The starting design is an antibody Fv that sits across a helix and a neighbouring loop of its target, a core-binding (CB) domain-containing protein from Singulisphaera acidiphila. All structures and outcomes here are model predictions, and experiments might show something different.

The target sequence, possibly one domain of the protein: MAIPILGPEFDMASSTYDPKTGKARVFFRYGGRQCNRTVKVKSARAADALCETIDQTIADLERGRLALPPDANIVTFIVSGGTVVQNTTQAASPEAVTLADLFERYRTDSPPHLEASTRKMQEIHFRRLLEVFPLKSVKAFDKAAAQEYVSRRVKQRYRGKPIQRETIAKELKTLRQAWSWIATRCQDVTPPTFVLERVMNSTRIAERPSGA

The starting Fv: VH: DVQLQESGPSLVKPSQTLSLTCSVTGDSISSRLWSWIRKFPGNRLEYMGFVSYSGLTNYNPSLKSRISITRDTSKNQYYLDLNSVTTEDTATYYCANEDLDYWGQGTLVTVSA VL: DIVLTQSPATLSVTPGNSVSLSCRASQSVDKYLHWYQQKSHESPRLLIKYASQSASGIPSRFSGSGSGTDFTLSINSVETEDFGMYFCQQTQFGPATFGGGTKLEIK

Structure prediction before any mutation:
Amino acid sequence: MAIPILGPEFDMASSTYDPKTGKARVFFRYGGRQCNRTVKVKSARAADALCETIDQTIADLERGRLALPPDANIVTFIVSGGTVVQNTTQAASPEAVTLADLFERYRTDSPPHLEASTRKMQEIHFRRLLEVFPLKSVKAFDKAAAQEYVSRRVKQRYRGKPIQRETIAKELKTLRQAWSWIATRCQDVTPPTFVLERVMNSTRIAERPSGA
Amino acid sequence: DVQLQESGPSLVKPSQTLSLTCSVTGDSISSRLWSWIRKFPGNRLEYMGFVSYSGLTNYNPSLKSRISITRDTSKNQYYLDLNSVTTEDTATYYCANEDLDYWGQGTLVTVSA
Amino acid sequence: DIVLTQSPATLSVTPGNSVSLSCRASQSVDKYLHWYQQKSHESPRLLIKYASQSASGIPSRFSGSGSGTDFTLSINSVETEDFGMYFCQQTQFGPATFGGGTKLEIK
């Protein structure tokens, strides 16, 4: 199947229906982007009706009659006619939510009215965490992972001096804060599983430099 | 479904900047991170880094400060800039989604005088 | 960086037979080890994620096992379409790294 290249100026949703599979691929534009989704439908007529729903939903969004929730999957929201905020049939496995994904959600849905200096510090902390664990699953970030983070960070230097344990604790505190915020707003993120004080206490004993 | 396509020059001179574009179509809003990976002659793969929709980045430290991954969300495009290239940067470059289950077709970039 | 050592570098097999490909990590990566297939002139294809979970649409003849440092990709009853390169990748620690690959070729 060749996907038709719809002109950049088309205004209406369209679809291609495959009766063999019972699937339709719908195409539409929103926010200056081309979007598509493959859905199961009973007929070509049902695919056309879905396109009409998409057109109406986009019109309602553009006229302000319908508001896009801050954590919505926009394509899922539009295809559902404004009734489904998240794609429940495509819910990510617990392993698919990474620290990077968590931080991305937090950057877009963070607590309102944070001071600029606080946001700047959180960004520094996110960067440090991602240097160690760029693709690590949130579900796998337990006490042992936090201890490993501390172990790696204490070996680093800042201006010739060891990284202070208090600095490392603040980095992990930022992670727990971002994680807890997102967990209260996203059903596919479970709450944090490690206790910062216990991580810092146990790791401090194990990581004290001997000699040198 | 997501579709990715790399574009850019196939030949770059040493010391110049290699610049590539990844054009993304489909359900791009549901994906939060986009990666660049390269494959050297001899079948060695290297994960280069990612950028998120909001601009969060992470880079392979082997590329130090030579790499920059950026995006233009209005065009649904993601960009790779690799500075000060040498012949050792000759590779096939791929863009991919967060889970690395959708990849572009790849584009061969040769670094040669 | 975590080094992933794949063995053998080349594996010759008659279609219909079963094979195992090895990936050994220089330190534990827990279950954060993934397998890819790359045929000539194609992009890599994710086969197995998190050591043992099949990716969407992957034939059941592919299976993965292992944890920590030793991992195996098994292909039961190899088909002619299976010939090509196989790579492992770890995502436990940054930077994410790939193994050197195993070429699966017809005997």
């Amino acid at each position: 199947m060749a996907i038709p290249i719809l002109g950049p100026e088309f205004d209406m949703a369209s679809s291609t229906y495959d009766p063999k599979t019972g699937k339709a691929r719908v195409f539409f534009r929103y926010g200056g982007r081309q979007c598509n989704r493959t859905v199961k439908v009973k007929s070509a007529r049902a695919a056309d009706a879905l396109c009409e729903t998409i057109d109406q939903t986009i019109a309602d969004l553009e006229r302000g009659r319908l508001a896009l929730p801050p954590d919505a999957n926009i394509v899922t929201f539009i295809v559902s006619g404004g009734t489904v905020v998240q794609n429940t049939t495509q819910a990510a496995s617990p392993e698919a939510v990474t620290l990077a994904d968590l931080f991305e959600r937090y950057r877009t849905d963070s607590p309102p009215h944070l001071e600029a200096s606080t946001r700047k510090m959180q960004e520094i902390h996110f960067r440090r965490l991602l240097e160690v664990f760029p693709l690590k699953s949130v579900k796998a970030f337990d006490k042992a992972a936090a201890q490993e983070y501390v172990s790696r960070r204490v070996k680093q230097r800042y201006r010739g001096k060891p990284i202070q344990r208090e600095t490392i604790a603040k980095e992990l505190k930022t992670l727990r804060q971002a994680w807890s915020w997102i967990a209260t707003r996203c059903q596919d993120v479970t709450p944090p599983t490690f206790v910062l004080e216990r991580v810092m206490n146990s790791t401090r004993i194990a990581e004290r430099p001997s000699g040198a | 479904d997501v579709q990715l396509q790399e574009s850019g020059p196939s030949l770059v001179k040493p010391s110049q900047t290699l610049s590539l574009t990844c054009s993304v179509t489909g359900d791009s809003i549901s994906s939060r991170l986009w990666s660049w990976i390269r494959k050297f002659p001899g079948n060695r793969l290297e994960y280069m880094g990612f950028v998120s929709y909001s601009g969060l980045t992470n880079y392979n430290p082997s590329l130090k400060s030579r790499i920059s991954i950026t995006r233009d969300t209005s065009k649904n495009q993601y960009y790779l800039d690799l500075n000060s290239v040498t012949t050792e940067d000759t590779a096939t470059y791929y863009c991919a989604n967060e889970d690395l289950d959708y990849w572009g077709q790849g584009t061969l970039v040769t670094v040669s005088a | 960086d975590i080094v992933l050592t794949q063995s053998p570098a080349t594996l010759s097999v008659t279609p219909g037979n079963s094979v195992s490909l090895s990936c050994r990590a220089s330190q534990s990566v827990d279950k954060y080890l993934h397998w890819y297939q790359q045929k000539s002139h194609e992009s890599p294809r994710l086969l197995i994620k998190y050591a043992s979970q099949s990716a969407s649409g992957i034939p059941s003849r592919f299976s993965g096992s292992g944890s920590g440092t030793d991992f195996t990709l098994s292909i039961n009853s190899v088909e002619t379409e299976d010939f090509g390169m196989y790579f492992c990748q770890q995502t436990q620690f940054g930077p994410a790294t790939f193994g050197g690959g195993t070429k699966l070729e017809i005997k």

Numbering is sequential along each chain. Binder residues carry VH or VL, and all other residues are the target's.

VH covers the helix, where VH R32 forms a salt bridge with D101, and VH S52 and VH S54 hydrogen-bond to E104. VL takes the loop, with VL G94 bonded backbone to backbone with V132 and VL F93 lying against F133, E148 and R152. Both chains meet over L135. Each trial is built on the best design so far, the template, and compared with it.

Trial 1 is VH D27W, at a CDR-H1 aspartate with no steady hold on the target. There is reason to expect that the swap makes binding much weaker. The variant finds no convincing pose, so there are no new contacts to read. A bulky indole in place of a small acid may disturb the loop.

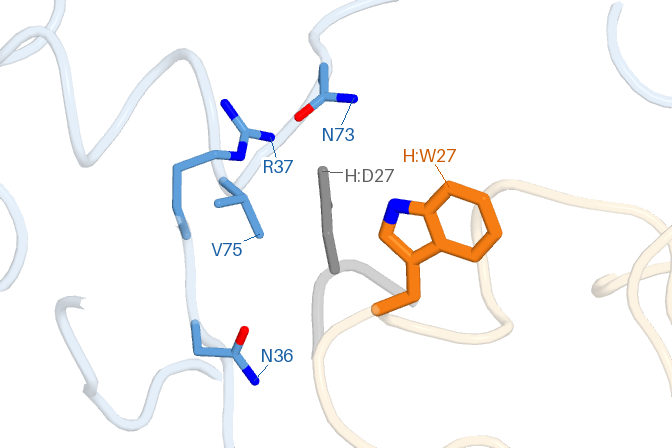
VH D27W near target N36, R37, N73 and V75, with the old side chain in gray, the new one in orange and target residues in blue. Only one of the repeated predictions is pictured each time, with dashes for its possible hydrogen bonds; only those that persist from model to model count as bonds in the text.

Trial 2 is VH G26L, one position earlier, at a glycine that also makes no lasting contact. With the leucine included, the binder is predicted to outbind the template, and the swap is kept. The pose shifts, but the leucine stays off the target, so contacts do not explain the gain. Restricting a flexible backbone is one possibility.

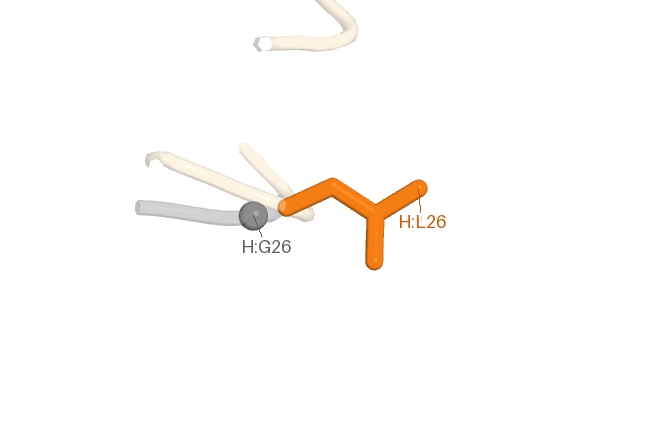
VH G26L, with no target residue close enough to draw.

Trial 3 is VH L33Y, at a CDR-H1 leucine that rests on A100. In the model, the swap appears to impair binding, and it is dropped. The tyrosine keeps A100, reaches D101 and L135, and hydrogen-bonds to T98. Those additions evidently do not pay off here, perhaps because the larger ring is awkward to accommodate.

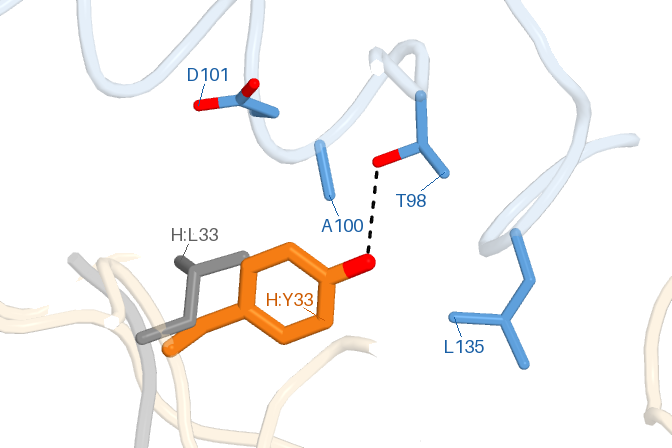
VH L33Y with target T98, A100, D101 and L135.

Trial 4 combines VH S28Y, VH I29N and VH G55Y. Neither CDR-H1 residue touches the target steadily in this template, and the CDR-H2 glycine only grazes R107. Per the model, binding falls sharply. No reliable pose emerges, and the blame cannot be assigned. Losing a hydrophobic side chain or replacing a glycine with a ring could each distort a loop.

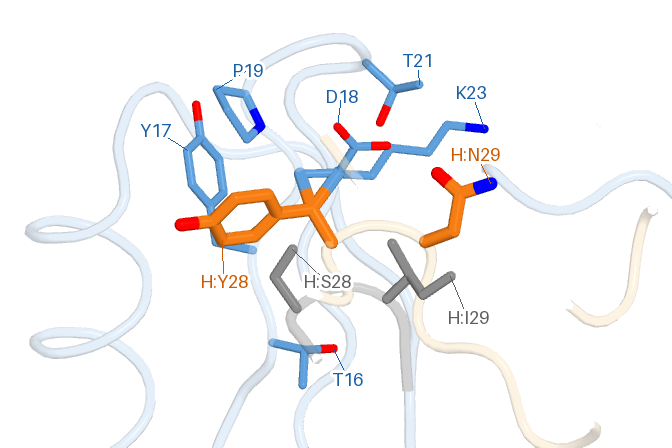
VH S28Y and VH I29N near target T16, Y17, D18 and P19.

Trial 5 is VL A96P, at a CDR-L3 alanine that makes no steady contact. The variant's predicted binding outperforms the template's, so it becomes the new template. The proline packs against P134 and L135. As the pose adjusts, VH L33 reaches D101, VH F50 settles against P134 and VL K31 meets E95. A compact nonpolar ring probably suits this hydrophobic patch, and may also stiffen CDR-L3.

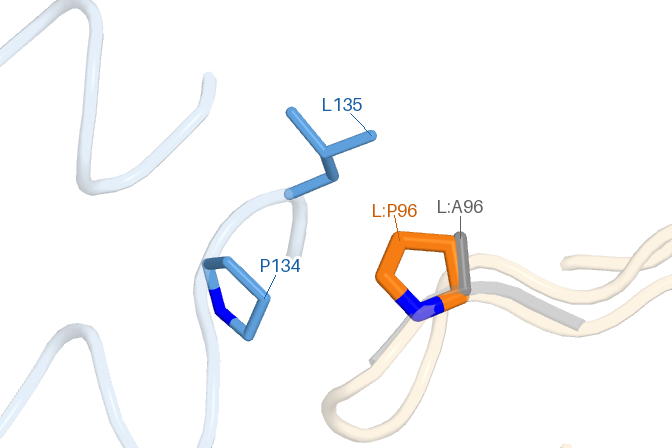
VL A96P with target P134 and L135.

Trial 6 returns to VH L33Y, with the leucine now touching both A100 and D101. When the tyrosine is introduced, the modelled complex is again weaker, and the leucine stays. The T98 hydrogen bond and L135 contact reappear, but the pose moves and VH F50 loses P134. The ring may be gaining its contacts at a neighbour's expense.

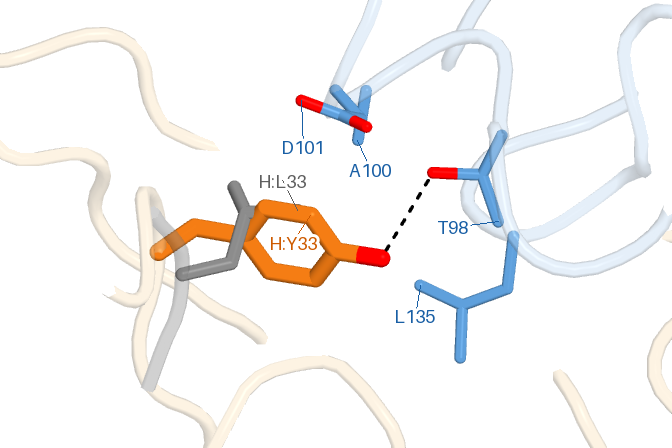
VH L33Y with target T98, A100, D101 and L135.

Trial 7 is VL F93Q, at the CDR-L3 phenylalanine lying against F133, E148 and R152. We can expect this swap to weaken binding, and it is not kept. Glutamine still touches F133 and hydrogen-bonds to R152, but gives up the packing on E148 and R152. A broad aromatic face seems to serve these side chains better than a flexible amide.

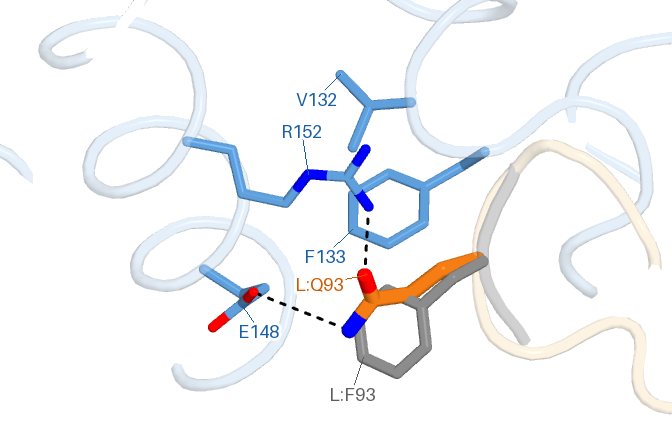
VL F93Q with target V132, F133, E148 and R152.

Trial 8 is VH F50Y, adding a hydroxyl to the CDR-H2 ring that sits on A100, P134 and L135. With that hydroxyl present, the binder is predicted to fall far short of the template. The ring keeps its partners and hydrogen-bonds to the P134 backbone, but the pose shifts. VH R32 trades packing on R105 for D101, VH L33 loses D101, and VH Y47 loses L135. My reading is that this snug, nonpolar site accepts the hydroxyl only by displacing the surrounding residues.

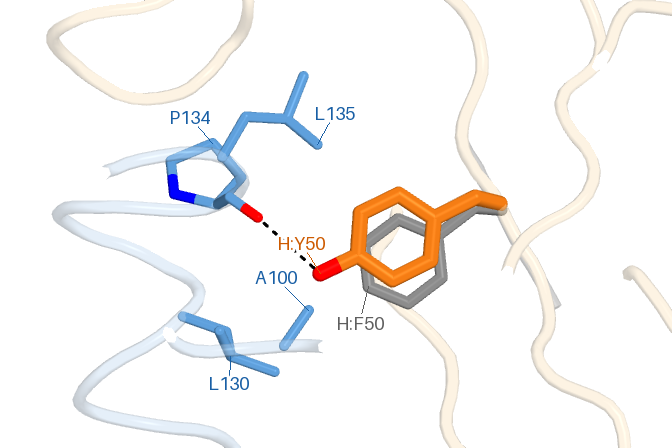
VH F50Y with target A100, L130, P134 and L135.

Trial 9 is VL G94A, at the glycine whose backbone pairs with V132. Even this small swap appears to impair predicted binding severely. The backbone bond survives and the methyl touches V132 and P134, but the Fv moves and VL K31 loses its packing and salt bridge with E95. Glycine probably allows a closeness of approach, or a backbone shape, that alanine cannot match.

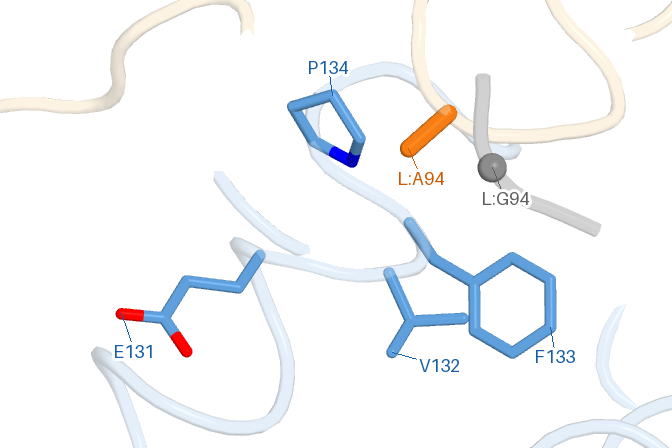
VL G94A with target E131, V132, F133 and P134.

Trial 10 is VL G94Y, putting a ring on that same glycine opposite V132. Per the model, binding drops far below the template's. This time no dependable pose is found. Together with the alanine, the result suggests that the position has little tolerance for a side chain, so the glycine stays.

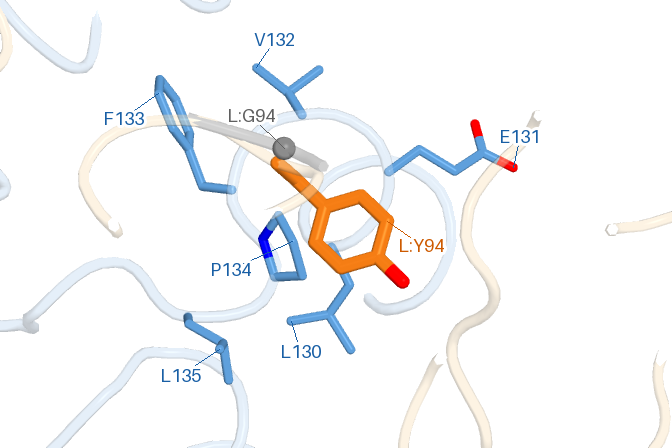
VL G94Y beside target residues L130 to L135.

Trial 11 combines VH S31G, VH L33Y and VH L100M. The leucine in CDR-H1 touches A100 and D101, while the serine and the CDR-H3 leucine have no steady partners. The variant's computed binding underperforms the template's, and the set is dropped. The tyrosine makes its familiar contacts, the glycine makes none, and the methionine just brushes L135. In the shifted pose, VH L56 loses F103 and VL Y32 loses E95. The outcome resembles that of the tyrosine alone, though the individual effects cannot be separated.

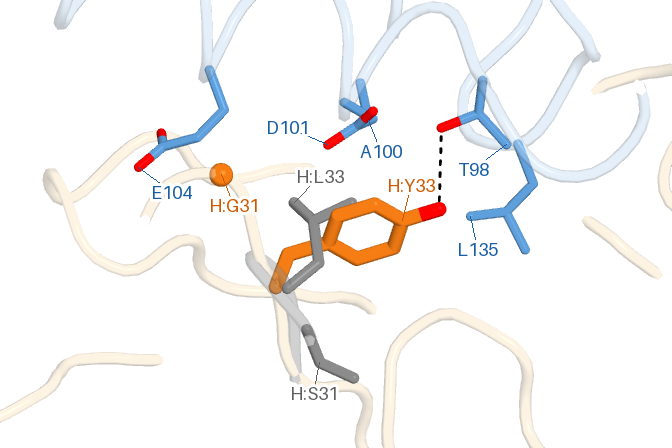
VH L33Y and VH S31G with target T98, A100, D101, E104 and L135.

Trial 12 combines VH L26M, VH R32K and VH S52E. The leucine is off the target, the arginine pairs with D101 and lies along E104 and R105, and the serine hydrogen-bonds to E104. With these swaps introduced, the predicted complex is far weaker. It has no well-defined pose. A glutamate facing E104 could be repelled, and lysine might not reproduce the arginine's grip, but this trial isolates neither.

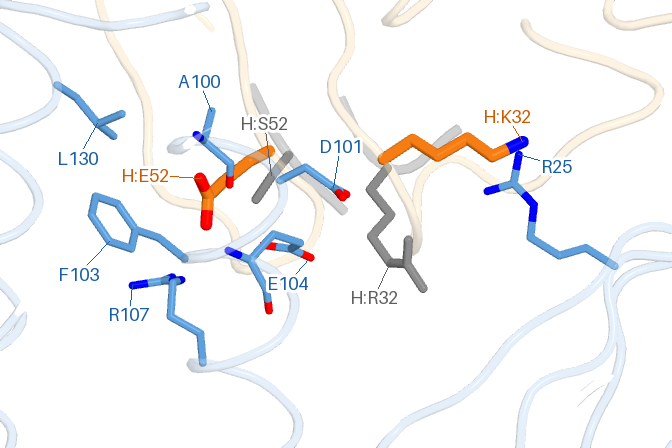
VH R32K and VH S52E near target A100, D101, F103, E104 and R107.

Trial 13 is VH R32K alone, keeping the positive charge of the residue that pairs with D101. There is reason to expect much weaker binding, and the arginine is retained. Lysine holds no steady contact, and the shifted pose also costs VH L33 its contact with D101, VH L56 with F103, and VL K31 with E95. Charge alone seems insufficient. The flat guanidinium probably matters because it can both bond to the acid and pack along the helix.

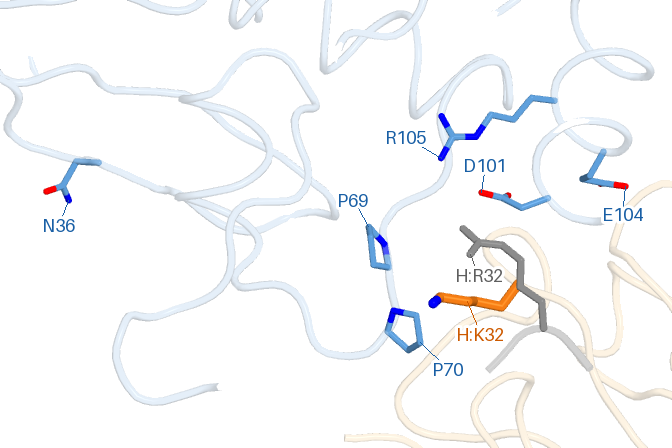
VH R32K with target D101, E104 and R105.

Trial 14 combines VH L26P, VH L56I and VL Y50N. The first leucine has no target partner, and the second packs on F103, R107 and L130. The CDR-L2 tyrosine rests on E95 and hydrogen-bonds to the backbone of E95 and A96. Carrying all three, the binder is expected to underperform the template by a wide margin. The proline and asparagine make no steady contact, and the isoleucine exchanges L130 for E104. VH R32 slips from E104 and R105 toward D101, which VH L33 loses. Removing the tyrosine's contacts is a plausible cause, but any of the swaps could contribute.

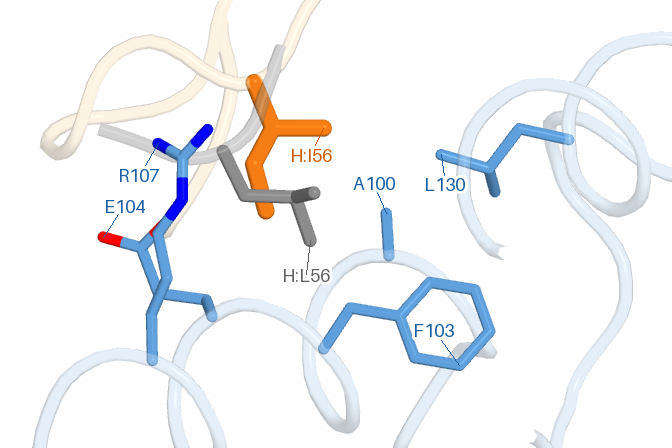
VH L56I with target A100, F103, E104, R107 and L130.

Trial 15 is VL P96F, at the proline packed against P134 and L135. In the model, this appears to impair binding badly, and the proline remains. Phenylalanine touches the same residues, but VH R32 comes off E104 and R105, and VH L33 off D101. The larger ring may lever VH away from the helix. Of the residues tried here, proline seems the right size to reach the patch without crowding it.

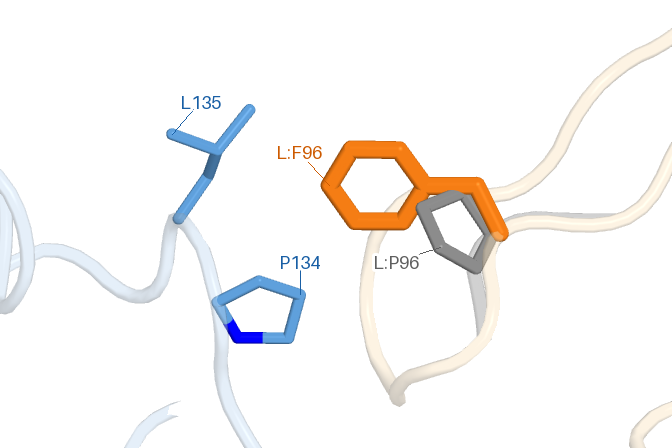
VL P96F with target P134 and L135.

Trial 16 combines VH S31G, VH L33Y and VL Y32E. The serine has no steady contact, the leucine touches A100 and D101, and the CDR-L1 tyrosine lies on E95, S137 and A140. Per the model, binding moves upward, and all three swaps are carried forward. The glutamate packs on K136 and hydrogen-bonds to both the backbone and side chain of S137. VH Y33 again bonds to T98, while VH G31 stays clear. In the adjusted pose, VL Y50 gains packing on S137 and VL Q92 on K136, though VH F50 loses P134 and VL K31 loses E95.

A carboxylate plausibly suits these hydrogen-bond donors beside a lysine. The contrast with trial 11 points toward VL Y32E, but that trial also carried VH L100M and the glutamate is never tested alone, so the credit belongs to the combination.

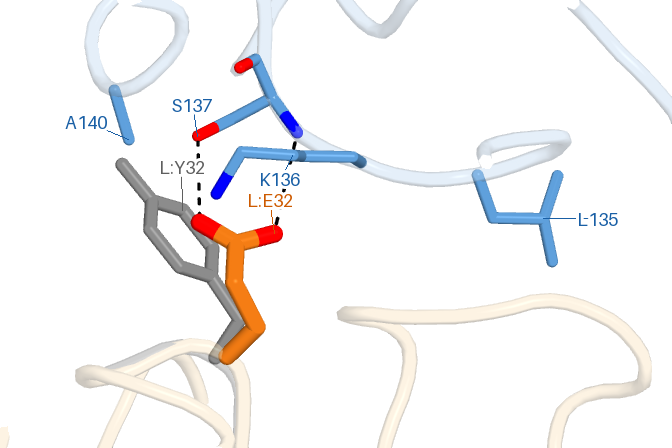
VL Y32E with target L135, K136, S137 and A140.

That variant is the best of the run. It carries VH G26L, VH S31G, VH L33Y, VL Y32E and VL A96P, and is predicted to bind far better than the start, with a confidently modelled interface.

Its sequence: VH: DVQLQESGPSLVKPSQTLSLTCSVTLDSISGRYWSWIRKFPGNRLEYMGFVSYSGLTNYNPSLKSRISITRDTSKNQYYLDLNSVTTEDTATYYCANEDLDYWGQGTLVTVSA VL: DIVLTQSPATLSVTPGNSVSLSCRASQSVDKELHWYQQKSHESPRLLIKYASQSASGIPSRFSGSGSGTDFTLSINSVETEDFGMYFCQQTQFGPPTFGGGTKLEIK

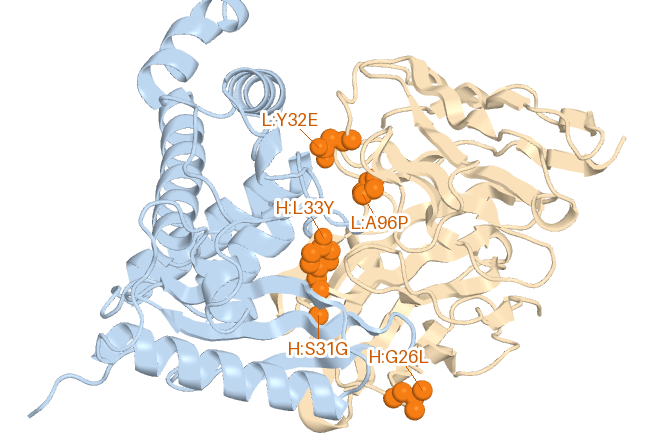
The whole final complex, with the target in pale blue, the binder in pale orange and the side chains that differ from the start as orange spheres.

On the target's helix, the predictions favor an arginine at VH 32 to engage D101 and lie along E104 and R105. The best design also keeps the small hydroxyls of VH S52 and VH S54 on E104, and VH L56 against F103, R107 and L130, although none of these is tested alone.

Around A100, P134 and L135, they favor closely fitted nonpolar rings, with phenylalanine at VH 50 and proline at VL 96. Beside these, they favor glycine at VL 94 for the backbone pairing with V132, and an aromatic at VL 93 against F133, E148 and R152. Glutamate at VL 32, facing K136 and S137, and tyrosine at VH 33, reaching T98, are favored as a set with VH G31. Leucine at VH 26 helps in the model without touching the target.

The predictions argue against lysine at VH 32, a hydroxyl on the VH 50 ring, a side chain at VL 94, and large aromatics at VL 96 or VH 27. They also warn against chasing a hydrogen bond for its own sake, since VH F50Y, VL F93Q and VH L33Y alone each gain one while predicted binding falls.